How substitutions in an antibody Fv change its predicted fit to a PAAR motif-containing protein

One arginine gives this site its character: the middle one of three crowded into four consecutive residues near the start of the target. Its long, positively charged side chain can pair with acids, lie against aromatic rings or press on nonpolar groups, and its backbone offers hydrogen bonds as well. The target is the PAAR motif-containing protein from Paludibacterium; PAAR proteins are known for capping the spike of the type VI secretion system. The binder is an antibody Fv, with a heavy chain variable domain (HC) and a light chain variable domain (LC). Structures and binding effects alike are computed here, not measured.

Target sequence: MTTAQPYYLATIGSRTRRGGTVVTASSGMELIARVGDKVRYPDGSETEIVSGAGSLLLIAGRPAAIVGSELANGDRIVTTTQTSCAVMPEGKRAVGFLDPAYLGH
Starting design, HC then LC: VH: QVQLVESGGGVVQPGRSLRLSCAASGFSNKHDLMHWVRQAPGKGLEWVAVINYDGDQKSYIESVKGRFTISRDNSKNTLYLQMNSLRVEDTAVYYCALDEAPGYKYEFNWGQGTLVTVSS VL: DVVMTQSPLSLAVTLGQPASISCRSTQSSLDGNGISEHNWFQQRPGQSPRRLIYKVSNRASGVPDRFSGSESGTDFTLKISRVEAEDVGLYYCMQDDDLEATFGQGTKVEIK

The predicted pose of the binder on its target:
Amino acid sequence: MTTAQPYYLATIGSRTRRGGTVVTASSGMELIARVGDKVRYPDGSETEIVSGAGSLLLIAGRPAAIVGSELANGDRIVTTTQTSCAVMPEGKRAVGFLDPAYLGH
Amino acid sequence: QVQLVESGGGVVQPGRSLRLSCAASGFSNKHDLMHWVRQAPGKGLEWVAVINYDGDQKSYIESVKGRFTISRDNSKNTLYLQMNSLRVEDTAVYYCALDEAPGYKYEFNWGQGTLVTVSS
Amino acid sequence: DVVMTQSPLSLAVTLGQPASISCRSTQSSLDGNGISEHNWFQQRPGQSPRRLIYKVSNRASGVPDRFSGSESGTDFTLKISRVEAEDVGLYYCMQDDDLEATFGQGTKVEIK
């Protein structure tokens, strides 16, 4: 196995399977989301991102969100607004990768 | 309390069309998925199609692609399945289902189904 | 494509005895790096289905605790610790990936 699957970082504007949109991120306009950031639905309700890149990428102490990240309500991020930044698990066991119990601590 | 009522089933000849409706009431969130699931007489469940709340993400099983169209009208809380070019193997009870996210009321609600029979 | 294979397809159980139904995916789990999206549904005779288990092992609201779900590798298992008369019916696993879903063939549970 010589190819790792890339998992692109999620951003403000990322969409979810159930029609949510990521609306917060850890930094300015660039705008990579992380575990703990918010997703908003058309009815104005919100949930939060609960899994991400695990130890592969932490942003200010929290795992980066990725395409595939789970939300607290069981929804999942399915798109991103960027294709430049990804993580690759590389066949190694990444601590906390897509694990809602891993908070980066 | 969620209620789902399907209608529009009937007996039709192969090659004809039917439009199924599913009237939903009693739900309040706007992040559900809605599904059509069918069950041929004496057979198991077969997932047919899904649509998200905004209607911008849809998916179908391969055997119905190009013939069936799922849609929803959120102002009427109604799910539709347009079934064109019907075949005998499409004969089934068609259920609509409302798939709510676990963090809300955590329900996967089913209607009682409507029978579609395709025969000559 | 994902194929979900249930075993057994028919199961006759004495009241009060345990029952176990297996479901196997033909792909290694699409969510093998994270949370599994496997569900179990029950369809009692003459009724619409209802969800029993979501995300492998979580009981849906109102489902008795005699129902439990688990996974091991590509195998997913529904257990009924003590079968009751109301448990007669058809049981289906379902794998839910992105916007695609696949049901297993179903298992008919009967009382001996």

Residues are numbered sequentially along each chain, not by an antibody scheme. The arginine in question is target R17, between T16 and R18, with R15 just before. Each variant is compared with the baseline, the best design so far, which at first is the starting design.

1. The first variant carries three HC substitutions: K30→H and H31→Y in CDR-H1, and Q57→E in CDR-H2. It ranks lower than the baseline. Neither design is placed against the target with any confidence, so no contact can be assigned to these residues before or after. The edits alter charge at two positions and add an aromatic ring at the third, but the model gives no structural reason for the drop. The baseline is unchanged.

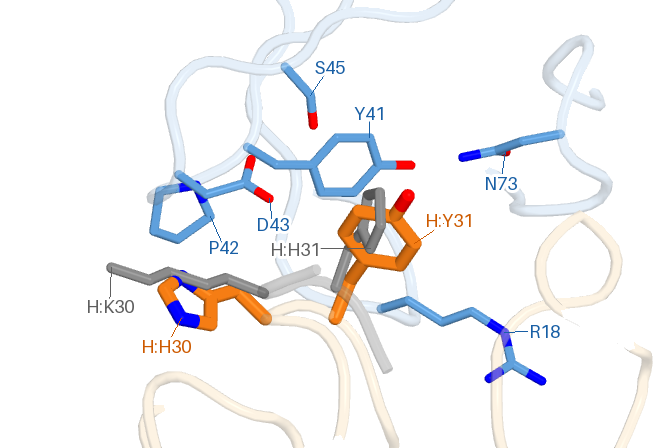
HC K30→H and H31→Y, old side chains in gray and new ones in orange, with target residues in blue, including R18, Y41 and D43. The close-ups each come from a single predicted structure, whose polar contacts are dashed; a bond that most other predictions lack is treated as absent in the text.

2. Next come HC D32→S in CDR-H1 and LC I35→Q in CDR-L1. Computed binding is essentially unchanged. One substitution removes a negative charge and the other turns a nonpolar side chain polar, yet the pose is still too uncertain to show either residue meeting the target. The contacts cannot say why the result is flat, and neither edit is kept.

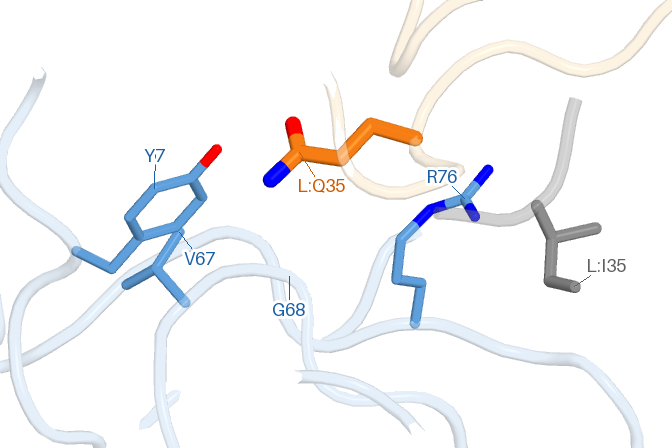
LC I35→Q, with the old binder laid onto the new pose, near target Y7, V67, G68 and R76.

3. HC D99→Y in CDR-H3 is paired with LC L99→R in CDR-L3. The variant is predicted to bind worse. Again there is no dependable pose on either side of the change. One possible reason is charge: the pair removes an acid and adds a base, an unpromising trade against a target surface rich in arginine. The baseline stays.

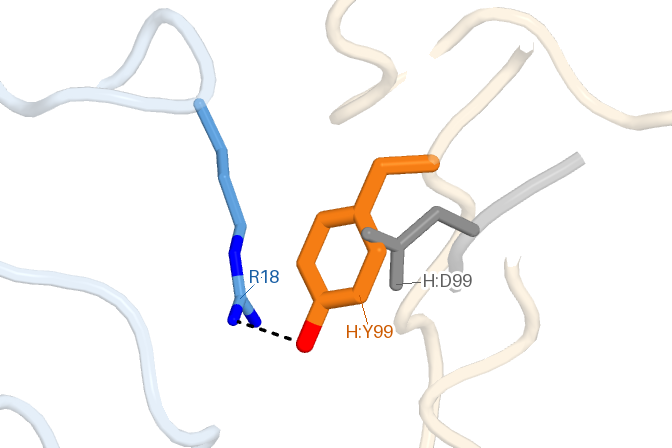
HC D99→Y beside target R18.

4. Two LC substitutions come together: I35→P in CDR-L1 and D98→F in CDR-L3. This variant comes out far ahead in the prediction, and both edits are carried forward into a new baseline. Where the old residues had no reliable placement, P35 now rests against target L98, while F98 contacts R17 and R76 and its backbone hydrogen-bonds to R17. An aromatic ring can sit well against arginine side chains, which may be part of the gain, but the two edits are not separated.

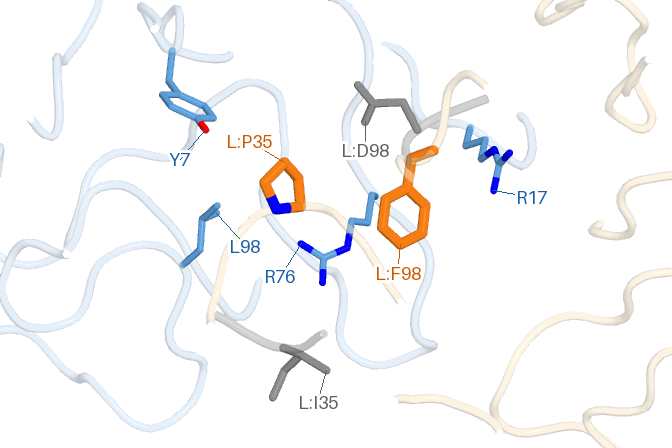
LC I35→P and D98→F, with the old binder laid onto the new pose, near target Y7, R17, R76 and L98.

5. In this variant HC D54→E lengthens an acid in CDR-H2 and HC P102→I replaces a proline in CDR-H3. The modelled interaction gets weaker. D54 had a salt bridge with target R15; E54 lies against P42 instead. P102 had touched N73 and G74, and I102 holds no steady contact. Elsewhere, the N52 side chain loses its hydrogen bond to the R17 backbone and Q57 leaves R17, while HC Y106 gains contact with G74. The lost contacts, including an ion pair, plausibly outweigh the new ones. Neither edit is kept.

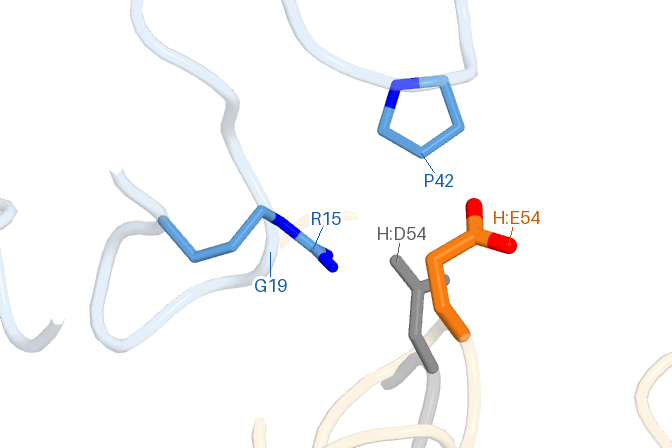
HC D54→E near target R15, G19 and P42.

6. HC A101→Y in CDR-H3 is tried with LC E37→Y in CDR-L1 and LC L99→S in CDR-L3. The variant ranks lower. A101 touched target R18, whereas Y101 sits against N73. E37 had a salt bridge with R76, though it also lay near the like-charged E70; Y37 still touches R76 but cannot pair with its charge. S99 loses the slight contact L99 had with R17, and HC N52, HC Q57 and LC F98 also lose contacts there. Weaker engagement of the arginines is a reasonable explanation, with no single edit to blame. The baseline stays.

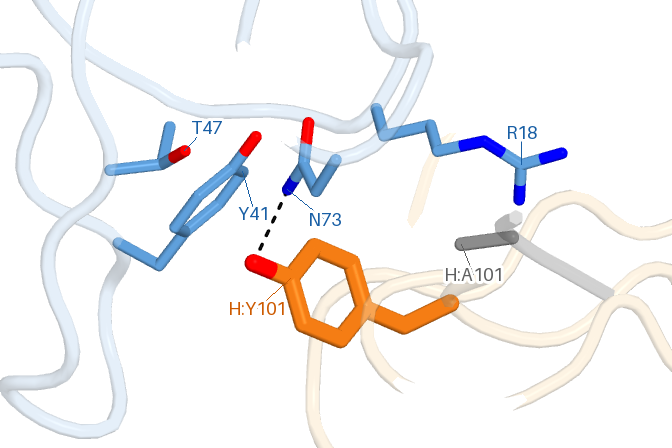
HC A101→Y near target R18, Y41, T47 and N73.

7. Here HC H31→K, HC P102→I and LC P35→L are combined. Computed binding goes down. K31 keeps the backbone hydrogen bond to target R18 and the contact with Y41, and it adds a salt bridge with D43 and a hydrogen bond to S45. Meanwhile I102 again loses N73 and G74, and L35 moves from L98 to V78. HC N52 and Q57 also let go of R17. The new ion pair at K31 apparently does not make up for what is lost elsewhere. All three edits are dropped.

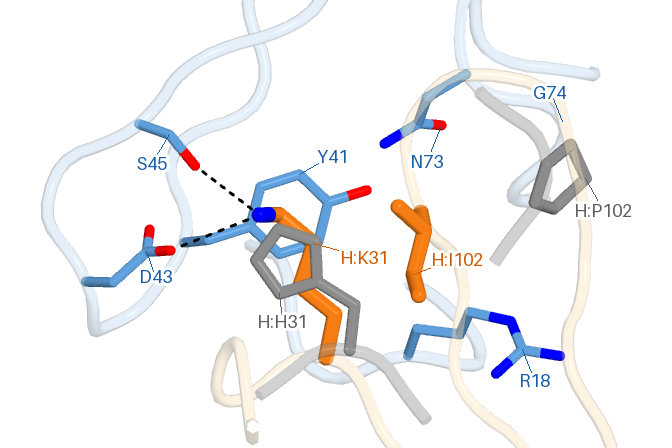
HC H31→K and P102→I near target R18, Y41, D43, S45, N73 and G74.

8. Three HC substitutions follow: H31→L in CDR-H1, D54→E in CDR-H2 and A101→L in CDR-H3. The variant is predicted to bind better, and all three join the baseline. L31 gives up the hydrogen bond H31 made to target D43 but keeps its backbone hydrogen bond to R18 and its contact with Y41. E54 trades the salt bridge with R15 for slight contact with R15, G19 and P42. L101 reaches both R18 and N73, where A101 met only R18. The larger nonpolar side chain at 101 may help, but the gain belongs to the set of three.

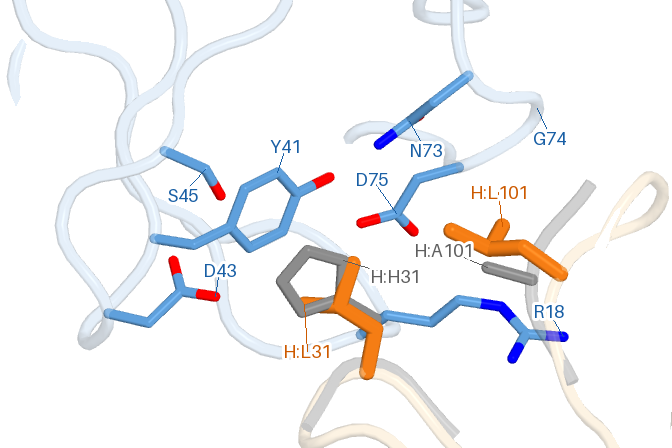
HC H31→L and A101→L near target R18, Y41, D43, N73 and neighboring residues.

9. HC Q57→L, LC E37→D and LC L99→M are tested together. The result is a near tie with the baseline, which stays in place. L57 touches target R17 and V78 just as Q57 did, and M99 keeps the same slight contact with R17. D37, one carbon shorter, still grazes R76 but no longer G74. LC N33 gains contact with Y7 and P89. The substitutions are conservative in size or charge and the main contacts persist, which fits the flat result.

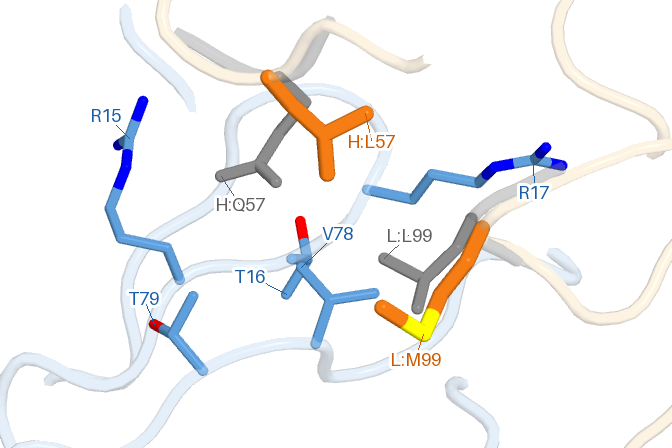
HC Q57→L and LC L99→M near target R15, T16, R17, V78 and T79.

10. This variant has HC L33→N in CDR-H1, HC L101→F in CDR-H3 and LC N33→L in CDR-L1. It comes out behind in the prediction. L33 lay against target R17 and R18; N33 in HC hydrogen-bonds to the R17 backbone instead. F101 keeps R18 and N73 and adds G74 and D75. L33 in LC leaves F97 and L98 for Y7. The whole pose shifts: HC D99 gains a salt bridge with R17, but N52 loses its hydrogen bond there and Q57 moves to R15. Wider contact at F101 is evidently not enough to offset the rest. The baseline stands.

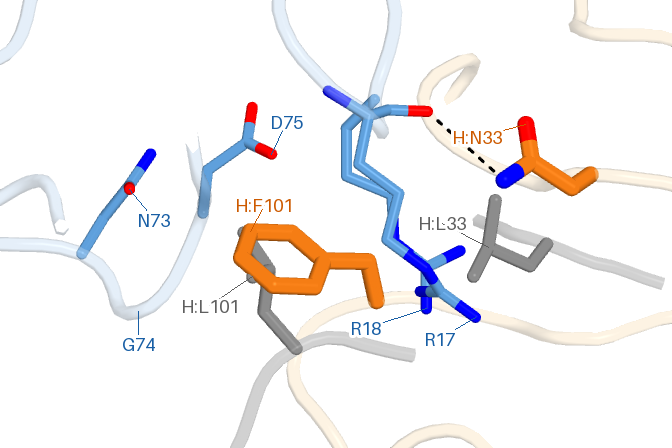
HC L33→N and L101→F near target R17, R18, N73, G74 and D75.

11. HC N52→Q in CDR-H2 is joined by LC P35→A in CDR-L1. Computed binding drops sharply. The Q52 side chain still hydrogen-bonds to the backbone of target R17, so that interaction survives on paper. A35 touches V78 rather than L98, the pose shifts, and HC Q57 loses both R17 and V78, though D99 gains a salt bridge with R17. The extra length of glutamine may be hard to accommodate, but the contacts do not settle which edit matters more. Neither is kept.

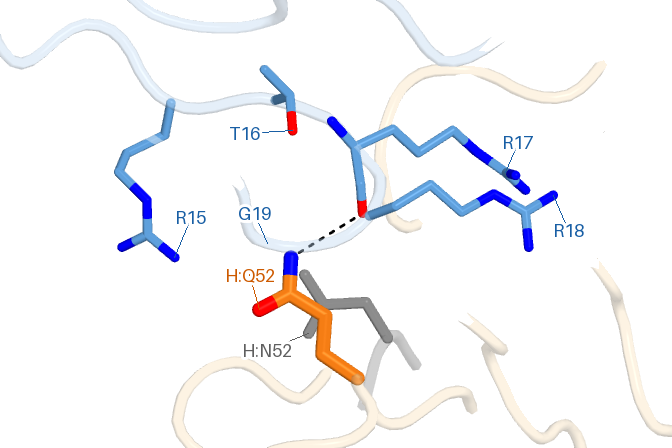
HC N52→Q near target R15, T16, R17, R18 and G19.

12. HC L101→E in CDR-H3 comes with LC L30→I in CDR-L1. The modelled interaction becomes much weaker. E101 hydrogen-bonds to target N73 but no longer touches R18, despite the opposite charges. I30 contacts Y7 and P89, where L30 only grazed P89. HC N52 and Q57 lose R17, while D99 gains a salt bridge with it. Putting a charge where a nonpolar side chain had settled is a likely part of the cost. The baseline is unchanged.

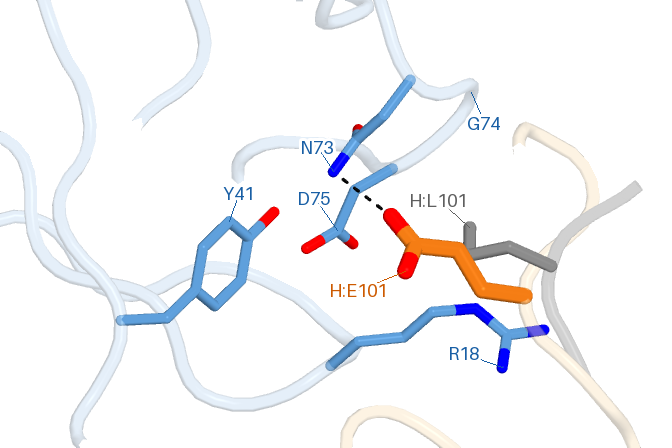
HC L101→E near target R18, Y41, N73, G74 and D75.

13. The substitutions here are HC Q57→M, LC P35→F and LC F98→Q. The variant ranks lower. M57 leaves target R17 for R15 and T79 while keeping V78. F35 spreads over G68, R76 and L98, more than P35 touched. Q98 retains the backbone hydrogen bond to R17, but its side chain meets V78 rather than R17 and R76. The pose also shifts. Losing an aromatic ring beside two arginines could explain some of the decline. None of the edits is kept.

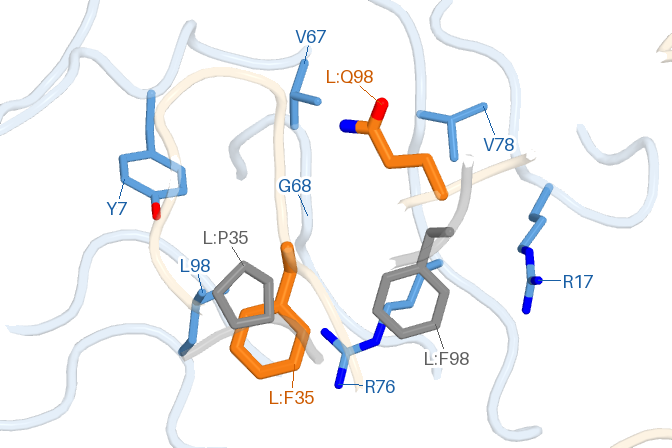
LC P35→F and F98→Q near target Y7, R17, G68, R76, V78 and L98.

14. HC Q57→M and LC P35→F return, this time with LC N33→S and with F98 left in place. This variant too is predicted to bind worse. M57 keeps target R17 but loses V78. S33 has no steady partner, where N33 had slight contact with F97 and L98. F35 only grazes R76 and L98, and the pose shifts. The bulkier ring at 35 may fit less neatly than proline, though three edits changed at once. The baseline stays.

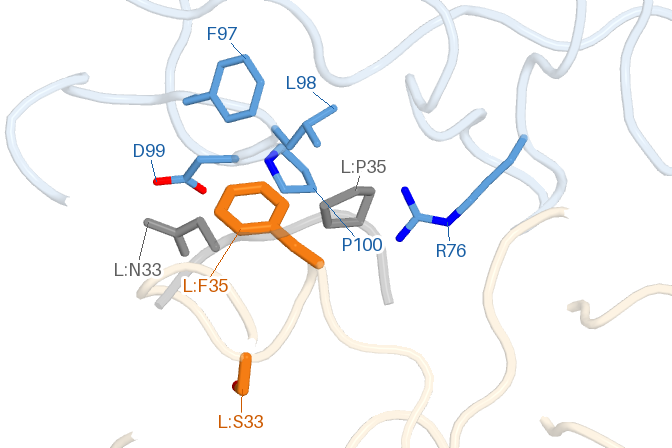
LC N33→S and P35→F, with the old binder laid onto the new pose, near target R76, F97, L98, D99 and P100.

15. HC E54→R reverses a charge in CDR-H2, HC L101→F puts a ring in CDR-H3, and LC G34→F puts another in CDR-L1. Computed binding goes down. R54 makes more contacts than E54 did, with hydrogen bonds to the G19 backbone and to T21, but it sits close to target R15, which has the same charge. F101 keeps R18 and N73 and adds D75. F34 loses a slight touch on L98. Repulsion between R54 and R15 is a plausible cost. No edit is carried forward.

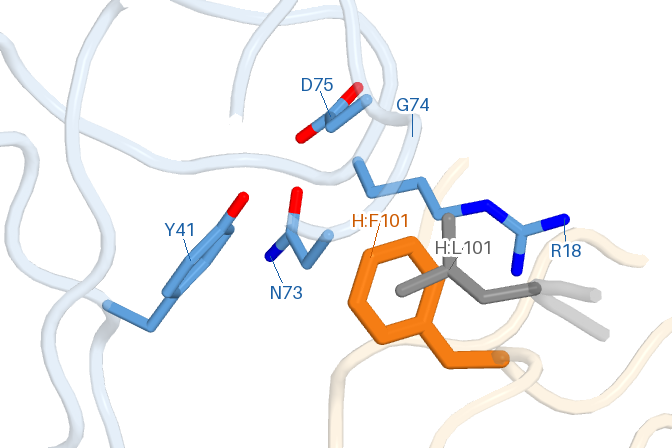
HC L101→F near target R18, Y41, N73, G74 and D75.

16. HC L33→M in CDR-H1 and HC E100→Y in CDR-H3 make up this variant. It ranks below the baseline. M33 touches target R17 and R18 exactly as L33 did, and Y100 has the same slight contact with R18 as E100. The contact pattern therefore does not explain the decline. Y100 does lack the negative charge E100 held near R18, which may contribute. The baseline stays.

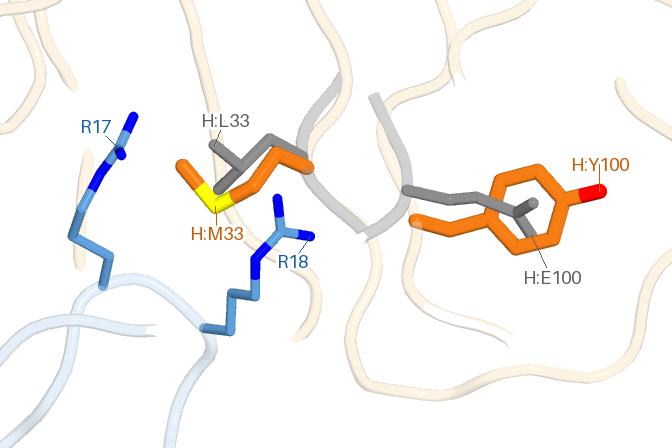
HC L33→M and E100→Y near target R17 and R18.

17. Now HC L31→N, HC Q57→M and LC D96→E are combined. The variant falls far behind in the prediction. N31 still touches target Y41 but loses the backbone hydrogen bond to R18. M57 moves from R17 and V78 to R15. E96 keeps the salt bridge D96 made with R17. As the pose shifts, HC N52 loses its hydrogen bond to the R17 backbone and LC F98 loses contact with R17 and R76. The broad loss of arginine contacts fits the result, but not which substitution sets it off. All are dropped.

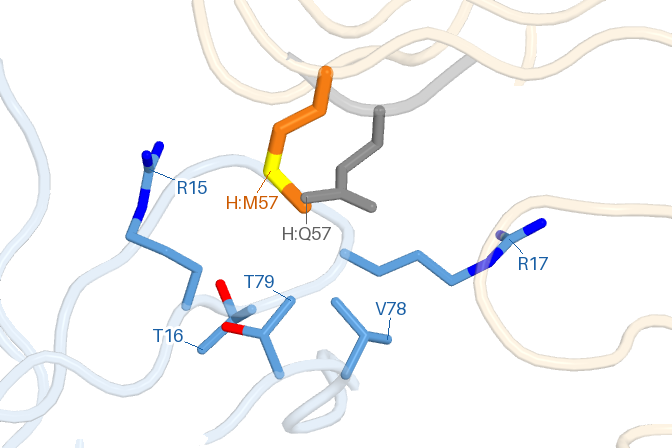
HC Q57→M near target R15, T16, R17, V78 and T79.

18. The last variant pairs HC N52→H in CDR-H2 with LC D96→R in CDR-L3. It is predicted to bind much worse. In the baseline, the N52 side chain hydrogen-bonds to the R17 backbone and D96 forms a salt bridge with R17. With both replaced, the model no longer settles on a dependable pose, so H52 and R96 have no assignable contacts. Reversing the charge at 96 would set like against like near R17, a probable contributor. The baseline stands.

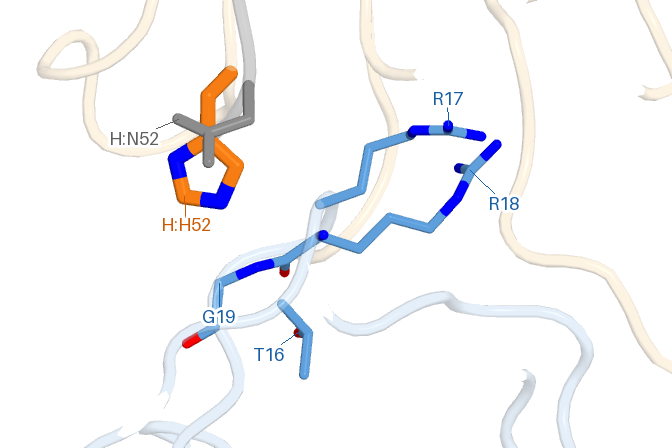
HC N52→H near target T16, R17, R18 and G19.

The overall best is therefore the eighth variant, with LC I35→P and D98→F plus HC H31→L, D54→E and A101→L. It ranks far above the starting design, and its interface is modelled with moderate confidence.

Final design, HC then LC: VH: QVQLVESGGGVVQPGRSLRLSCAASGFSNKLDLMHWVRQAPGKGLEWVAVINYEGDQKSYIESVKGRFTISRDNSKNTLYLQMNSLRVEDTAVYYCALDELPGYKYEFNWGQGTLVTVSS VL: DVVMTQSPLSLAVTLGQPASISCRSTQSSLDGNGPSEHNWFQQRPGQSPRRLIYKVSNRASGVPDRFSGSESGTDFTLKISRVEAEDVGLYYCMQDDFLEATFGQGTKVEIK

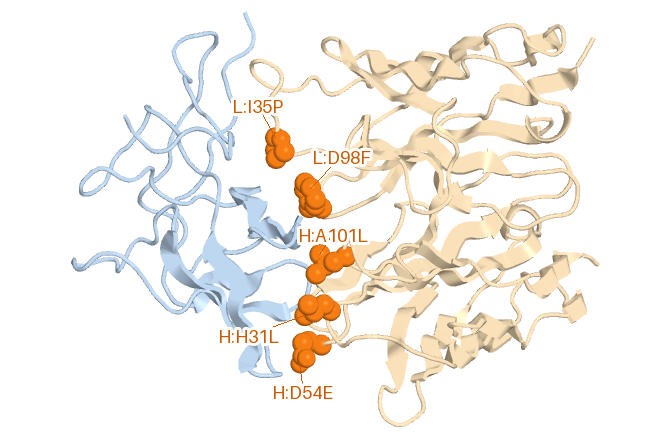
The whole final complex, target in pale blue and binder in pale orange, with side chains that differ from the start shown as orange spheres.

What this target wants, according to the predictions, is a binder built around its arginines. Because every variant changed at least two residues, these lessons describe tendencies rather than isolated effects.

Around R17, the predictions favor a compact polar side chain at HC 52, where asparagine reaches the backbone; glutamine and histidine both appear in variants that fall far behind. They also favor aspartate at LC 96 for its salt bridge. Glutamate there keeps the pairing yet belongs to a much weaker variant, so charge alone is no guarantee. At LC 98, phenylalanine suits R17 and R76 better than the glutamine tried.

Around R18, nonpolar side chains serve well at HC 31, 33 and 101. Leucine at 101 also meets N73, and tyrosine, phenylalanine and glutamate there all occur in lower-ranking variants. HC D99 adds a salt bridge and a backbone hydrogen bond to R18 in the final model, a reason to keep that acid.

At the edges, HC D56 pairs with R15 and LC K55 with E70. An acid at HC 54 is the safer choice near R15, and arginine there is best avoided. Proline is favored at LC 35, against L98, over the leucine, alanine and phenylalanine tried, and at HC 102 over isoleucine. HC 57 is more tolerant: leucine roughly matches glutamine, but methionine appears only in weaker variants.

The main things to avoid are positive charge facing the arginines, and new contacts bought by giving up the hold on R17 and R18.